# A nanobody against dihydroneopterin aldolase, substitution by substitution

A glycine, with a valine and an isoleucine nearby, leaves a bare spot on one helix of our target, 7,8-dihydroneopterin aldolase from Propionibacterium. Charged side chains and short loops surround it.

Target sequence: MAVAPESGFVVVRLSGISAIGHHGVLAHEKTNGQPFVVDISMLVAEPVSDELSQTVDYSKAARVAAGIIESAPVNLIETLAGRIAEACLGLSRVREVEVTVHKPHAPIEFRFDDVSATVHRRAS

Starting nanobody: QVQLQESGGGLVQAGGSLRLSCAASGNISSFDILGWYRQAPGKERELVASIFGGGFTEYADSVKGRFTISRDNAKNTVYLQMNSLKPEDTAVYYCAAVDFDDDDVEYVGRGRANYWGQGTQVTVSS

Here is the predicted structure of the unmutated complex.
Amino acid sequence: MAVAPESGFVVVRLSGISAIGHHGVLAHEKTNGQPFVVDISMLVAEPVSDELSQTVDYSKAARVAAGIIESAPVNLIETLAGRIAEACLGLSRVREVEVTVHKPHAPIEFRFDDVSATVHRRAS
Amino acid sequence: QVQLQESGGGLVQAGGSLRLSCAASGNISSFDILGWYRQAPGKERELVASIFGGGFTEYADSVKGRFTISRDNAKNTVYLQMNSLKPEDTAVYYCAAVDFDDDDVEYVGRGRANYWGQGTQVTVSS
């Protein structure tokens, strides 16, 4: 029998966290706002027991993402994704995070389905 | 309820330094974001610096390289070290704390936070 105080890791994913934000460089984006959608993947140590304290609080992660979307505007979705990722790294037990921010109503003069940016951050 | 109290403001000549302190009545390690904002007369309150729960820091472009935000969780205090001060830095400086679990939000200009301090005046003379 292996002596294993050390467990593997699991990825906890949240998909489709949506909120209205005013991010963007154009005046109407800053005034009117638009929906943003966030996906988060968090690498956490595998629970050694069936207890909430043994995993990440994904309800908190969702509130962090929505709260940052609703906060003061930035120009770039890359910046927005980075801010969400850094905030998620502050949550207990998170070793690594990947955040994708979607901007499906971006004011681009072409037909398209979506534009997004993805960032990846590790706890130092 | 957390109360925030700024101190350390004052009058200083251009090129000088000041260190602002923000004492909290509660545990600052539980906040998602702690920050300093400033408001000059006739202008909107603007973000100066922020520090995230994991230690990541951000600065307004106008202060980058001159100002440093830090915190001491044991003392429940957030600091803003301001070096190479310019007359343009003249403003009332406000401490702010964000907890995204707390729906009781106060917006001031572009600032969103759950708790705001009362402000401390910084005046930089030429």

Every structure here is computed, and every change in binding is a model's prediction rather than a measurement. Numbering is sequential along each chain, without an antibody scheme.

Initially, the binder's CDR3 lays Phe100 across the target's Val64, Gly67 and Ile68, while Asp101 pairs with Lys60 and Arg63. CDR2 covers a second target helix at Arg83, Glu86 and Ala87. This design is our first lead.

## 1. G53Y

With G53Y in place, the binder is predicted to fall far behind the current lead. Gly53 in CDR2 only grazes the target's Gly90, and with tyrosine the model finds no convincing pose. There may be no room for a ring, or the loop may need glycine's flexibility.

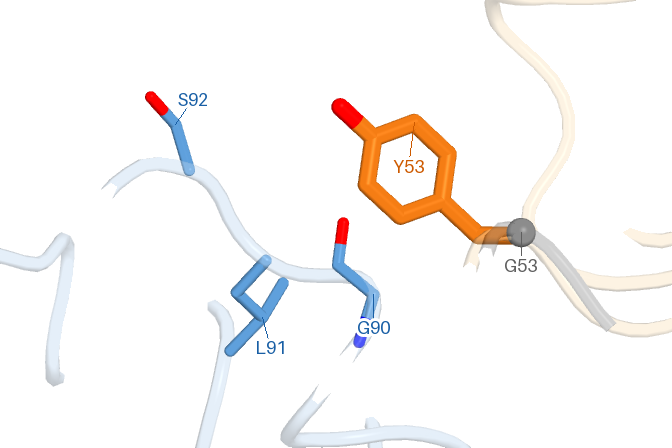
G53Y overlaid on the earlier pose near target Gly90, Leu91 and Ser92, with the old side chain gray, the new one orange and target residues blue. Only one of the repeated predictions is pictured each time, with dashes for its possible hydrogen bonds; the text follows the consensus of the predictions, so the two can differ.

## 2. E58A

For E58A, predicted binding is much lower. Glu58 in CDR2 lies against the target's Arg83 and forms a salt bridge with it. Alanine gives up both charge and reach, either of which could matter, and no reliable complex emerges.

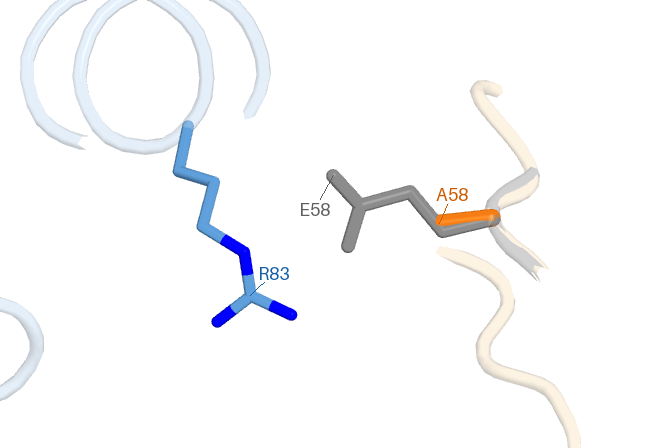
E58A overlaid on the earlier pose beside target Arg83.

## 3. D32Q and R112H

From what the model says, D32Q with R112H likely diminishes binding. In CDR1, Gln32 trades the salt bridge to target Lys60 for packing on Val64, while His112 in CDR3 still touches Ser71. The binder's Asp101 also ends up near a like charge, target Asp57. I suspect the electrostatics, but the two substitutions cannot be separated.

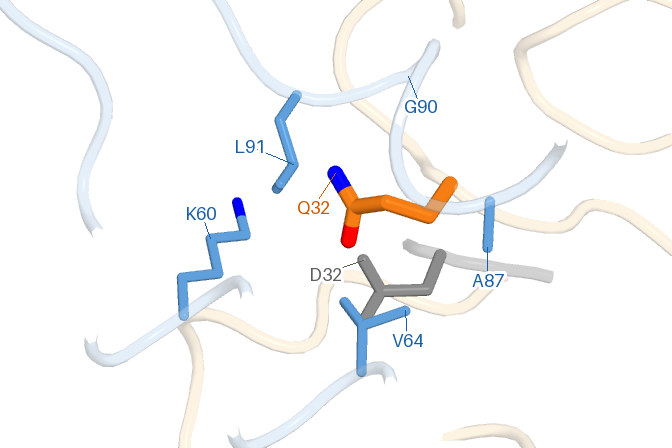
D32Q with target Lys60 and Val64.

## 4. G54S

I'd call G54S a predicted gain, and it becomes the current lead. Gly54 in CDR2 hardly reaches the target's Gly90, whereas serine hydrogen-bonds to both the backbone and the side chain of Glu86. A small polar group seems to find partners that glycine left unused.

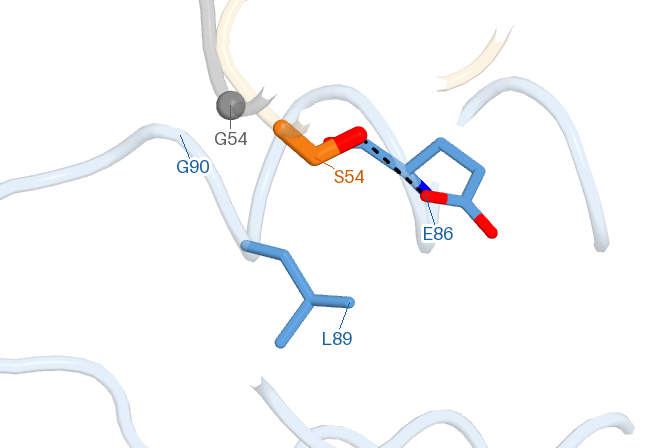
G54S with target Glu86, Leu89 and Gly90.

## 5. F100D

Upon F100D, the modelled complex forms far less readily. The binder's Phe100 covers target Arg63, Val64, Gly67 and Ile68, and with aspartate no pose is dependable. Putting a short carboxylate on this largely nonpolar patch probably sacrifices packing and costs hydration too.

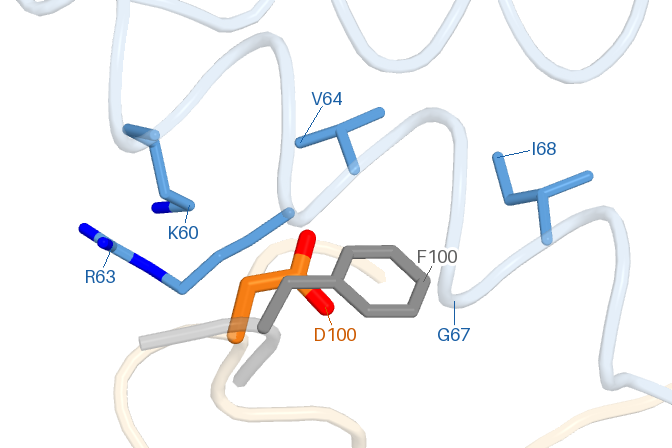
F100D overlaid on the earlier pose near target Arg63, Val64, Gly67 and Ile68.

## 6. F56M

F56M is predicted to be unfavorable for binding. Both side chains at this CDR2 position rest on the target's Glu86, and the binder's Phe100 even adds a backbone hydrogen bond to Arg63. The contacts don't explain the loss, though a flat ring may fit better than a flexible chain.

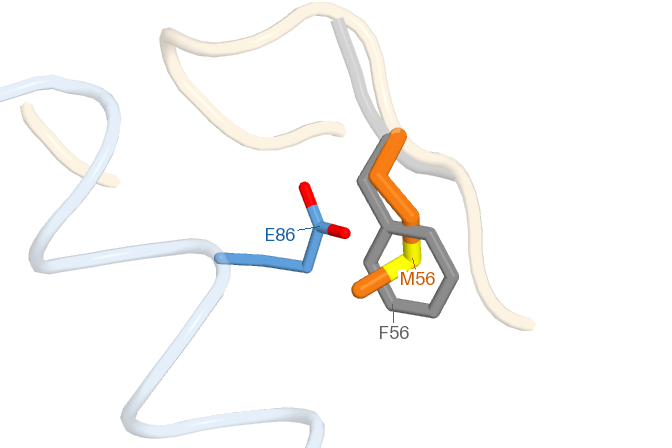
F56M beside target Glu86.

## 7. R110Y

With R110Y in place, the binder appears to match the current lead in predicted binding, so arginine stays. Arg110 in CDR3 hydrogen-bonds to target His22 and the Lys30 backbone. Tyrosine loses those bonds but keeps the packing on Ala72 and Pro73 and the main-chain bond to Ala72. Bulk against this loop may be enough.

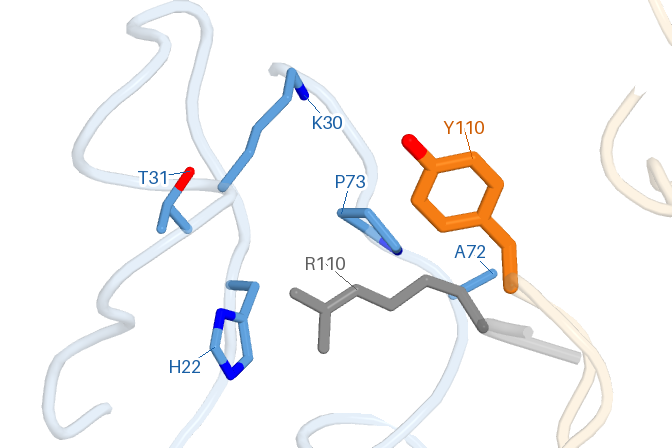
R110Y with target His22, Lys30, Ala72 and Pro73.

## 8. E58W

For E58W, predicted binding is about steady, and the lead is unchanged. Tryptophan gives up target Arg83 and settles on Thr79, while the binder's Ile33 and Leu47 pick up Ile68 and Ala72. So the salt bridge is replaceable, apparently when a large side chain brings other packing, which alanine could not.

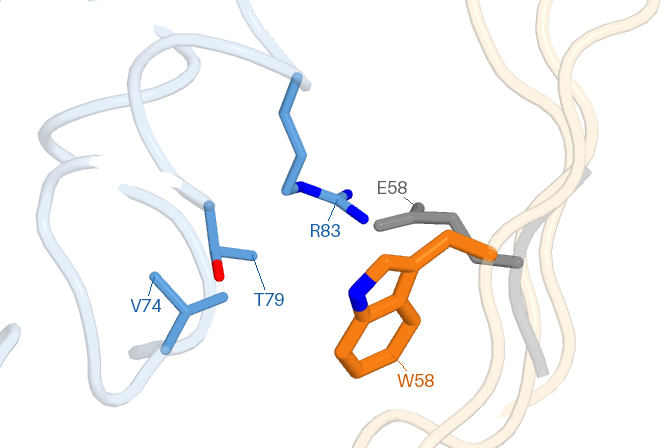
E58W with target Val74, Thr79 and Arg83.

## 9. F52Y and S54N

From what the model says, F52Y with S54N likely enhances binding, and both carry forward into the new lead. Tyr52 in CDR2 covers target Arg83, Glu86 and Ala87 as phenylalanine did. Asn54 keeps serine's hydrogen bonding to Glu86 and also reaches Leu89. Elsewhere, the binder's Phe100 gains a backbone bond to Arg63, and Arg110 loses its bond to Lys30. Neither substitution can claim the improvement alone.

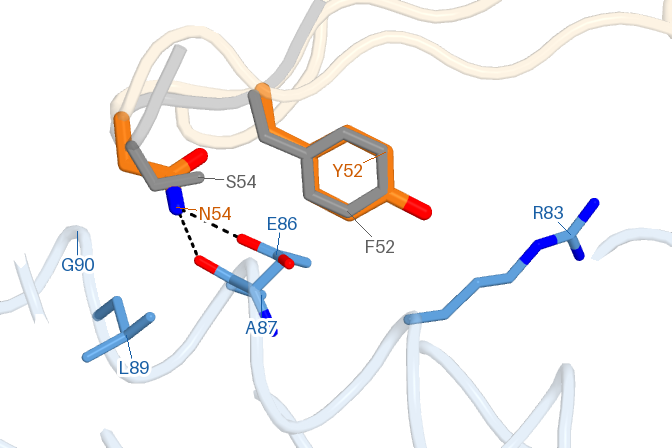
F52Y and S54N with target Arg83, Glu86, Ala87 and Leu89.

## 10. I33V and F100W

I'd call I33V with F100W a heavy loss in predicted binding. The shorter Val33 in CDR1 lets go of target Ile68, and Trp100 stays on the patch but no longer packs on Arg63. In CDR2, Tyr52 slips off Arg83 and Glu86, and Asn54 off Leu89. The pair may tilt the whole binder, though I can't apportion the blame.

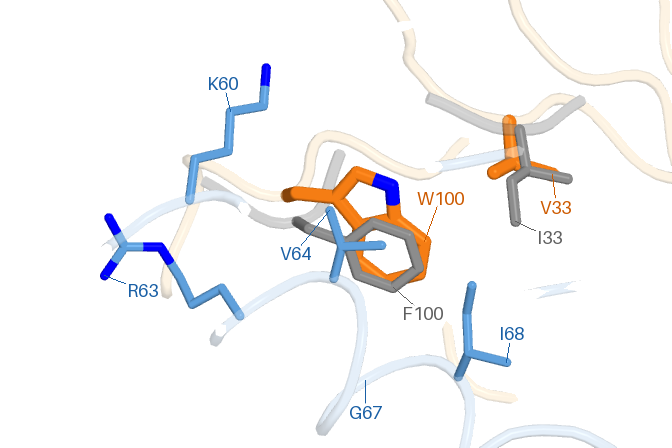
I33V and F100W with target Lys60, Arg63, Val64, Gly67 and Ile68.

## 11. E58G

Upon E58G, the predicted complex forms much less readily. Glycine removes the packing and salt bridge with target Arg83, and the model cannot place the binder with confidence. As with alanine, the likely trouble is that nothing replaces those contacts.

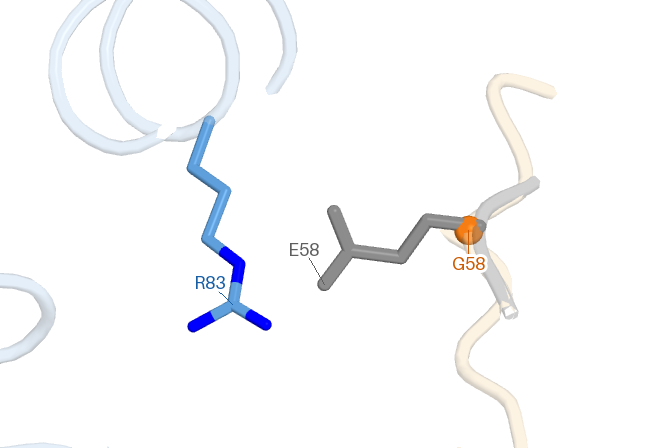
E58G overlaid on the earlier pose beside target Arg83.

## 12. R110S

R110S is unfavorable for predicted binding. In the current lead, Arg110 reaches target His22, Pro73 and the Thr31 backbone, while serine touches only Ala72. Its CDR3 neighbors loosen too: Phe100 loses Lys60 and its bond to Arg63, and Arg112 leaves Gly67. Since tyrosine was tolerated, size probably matters more than charge.

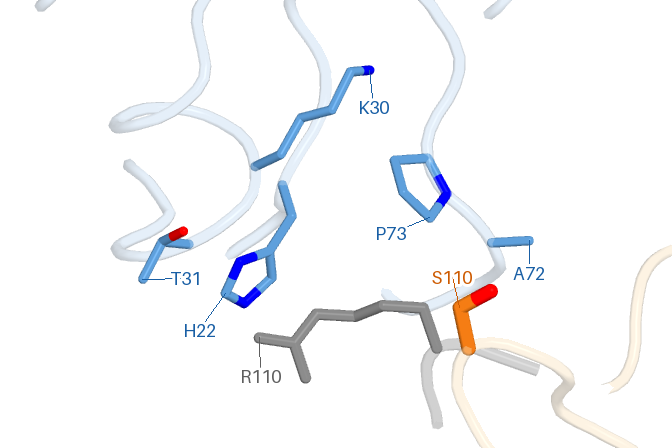
R110S with target His22, Thr31, Ala72 and Pro73.

## 13. F56T

With F56T in place, the binder is expected to underperform the current lead badly. Threonine still packs on target Glu86 and even adds a hydrogen bond to it, so the contacts offer no explanation. Taken with methionine, this suggests that the aromatic ring itself matters.

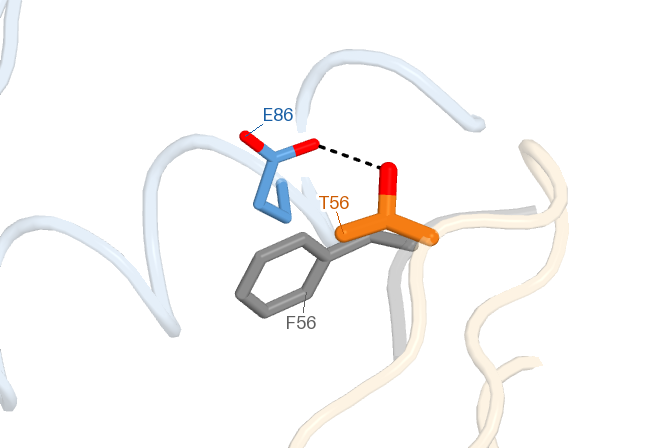
F56T beside target Glu86.

## 14. D101E and Y107S

For D101E with Y107S, computed binding is far lower. In CDR3, Asp101 bridges target Lys60 and Arg63, while Tyr107 only brushes Glu70. The candidate has no trustworthy pose. Glutamate's extra length could misplace the charge, or losing the tyrosine could unsettle the loop.

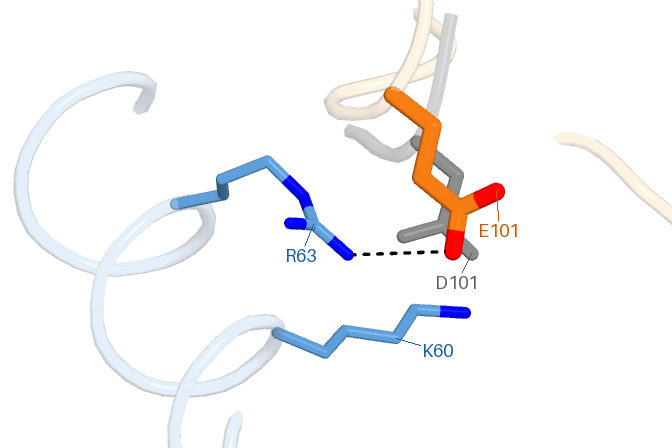
D101E with target Lys60 and Arg63.

## 15. Y52N

From what the model says, Y52N likely diminishes binding sharply. Tyr52 spans target Arg83, Glu86 and Ala87, but asparagine scarcely meets the last two. The binder's Asn54 also loses Leu89 and its bond to the Glu86 side chain. The ring seems to seat CDR2 so that its neighbors can engage.

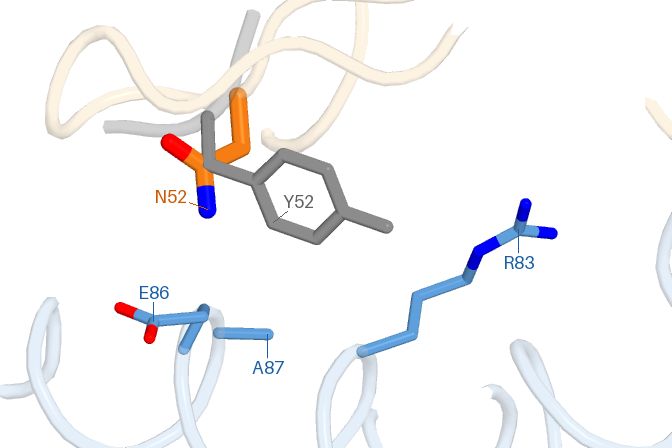
Y52N with target Arg83, Glu86 and Ala87.

## 16. Y52F and R110G

I'd call Y52F with R110G a predicted step down. Phe52 keeps tyrosine's contacts, while Gly110 retains only a glancing touch on target Ala72. The binder's Phe100 and Arg112 loosen just as they did with R110S. That points toward position 110, although Y52F may contribute.

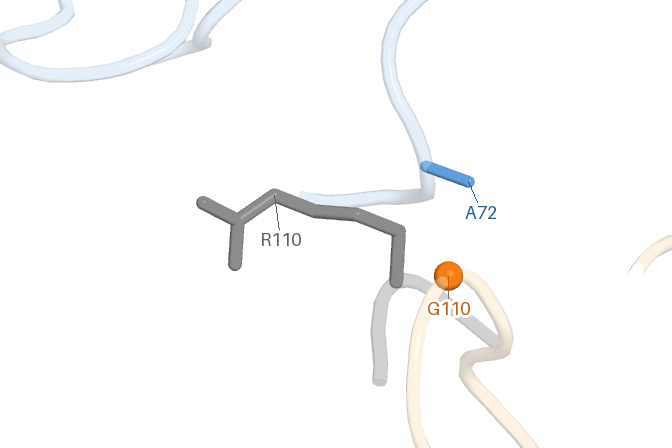
R110G near target Ala72, with the earlier binder overlaid on the new pose.

## 17. F100Y

Upon F100Y, the modelled complex forms far less readily. Tyr100 keeps target Arg63, Val64 and Gly67 but loses Lys60 and Ile68. The added hydroxyl is probably hard to accommodate on this snug, nonpolar surface and displaces the ring.

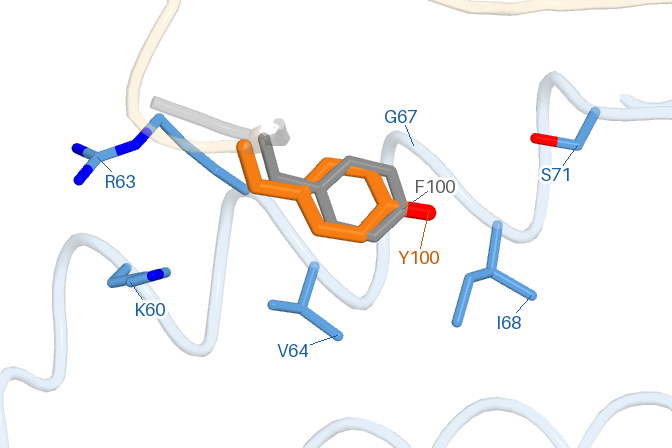
F100Y with target Lys60, Arg63, Val64, Gly67 and Ile68.

## What this target wants

The best design is candidate 9, which differs from the start by F52Y and G54N and is predicted to bind far better, in a confidently modelled pose.

Final nanobody: QVQLQESGGGLVQAGGSLRLSCAASGNISSFDILGWYRQAPGKERELVASIYGNGFTEYADSVKGRFTISRDNAKNTVYLQMNSLKPEDTAVYYCAAVDFDDDDVEYVGRGRANYWGQGTQVTVSS

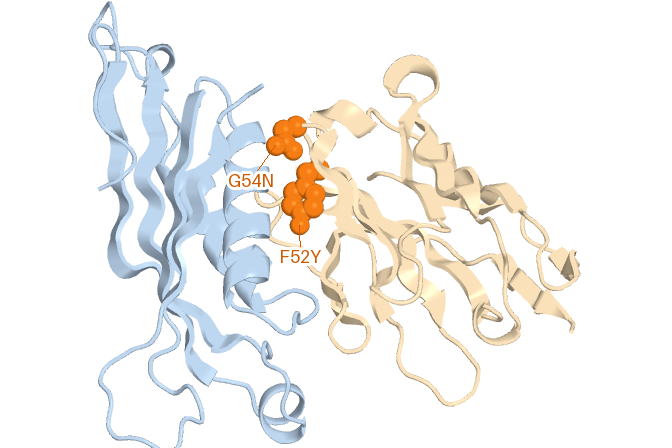
The final complex, with the target pale blue, the binder pale orange and side chains that differ from the start as orange spheres.

The predictions favor phenylalanine at binder position 100, over the target's Val64, Gly67 and Ile68, with Ile33 alongside. Aspartate and tyrosine both fare very poorly there, as does tryptophan when paired with I33V. Asp32 and Asp101 complement the target's Lys60 and Arg63 and seem worth keeping, though neither was changed alone.

Against the Arg83 to Gly90 helix, the model favors aromatic rings at binder positions 52 and 56, and serine or asparagine at 54 to hydrogen-bond with Glu86. Position 58 needs reach, whether glutamate to Arg83 or tryptophan to Thr79. Against the Ala72 and Pro73 loop, position 110 prefers a large side chain such as arginine or tyrosine, while Arg112 pairs with target Glu70 in the final design.

The predictions argue against tyrosine in place of Gly53, small residues at 58 or 110, and giving up the rings at 52 or 56, even in exchange for a hydrogen bond.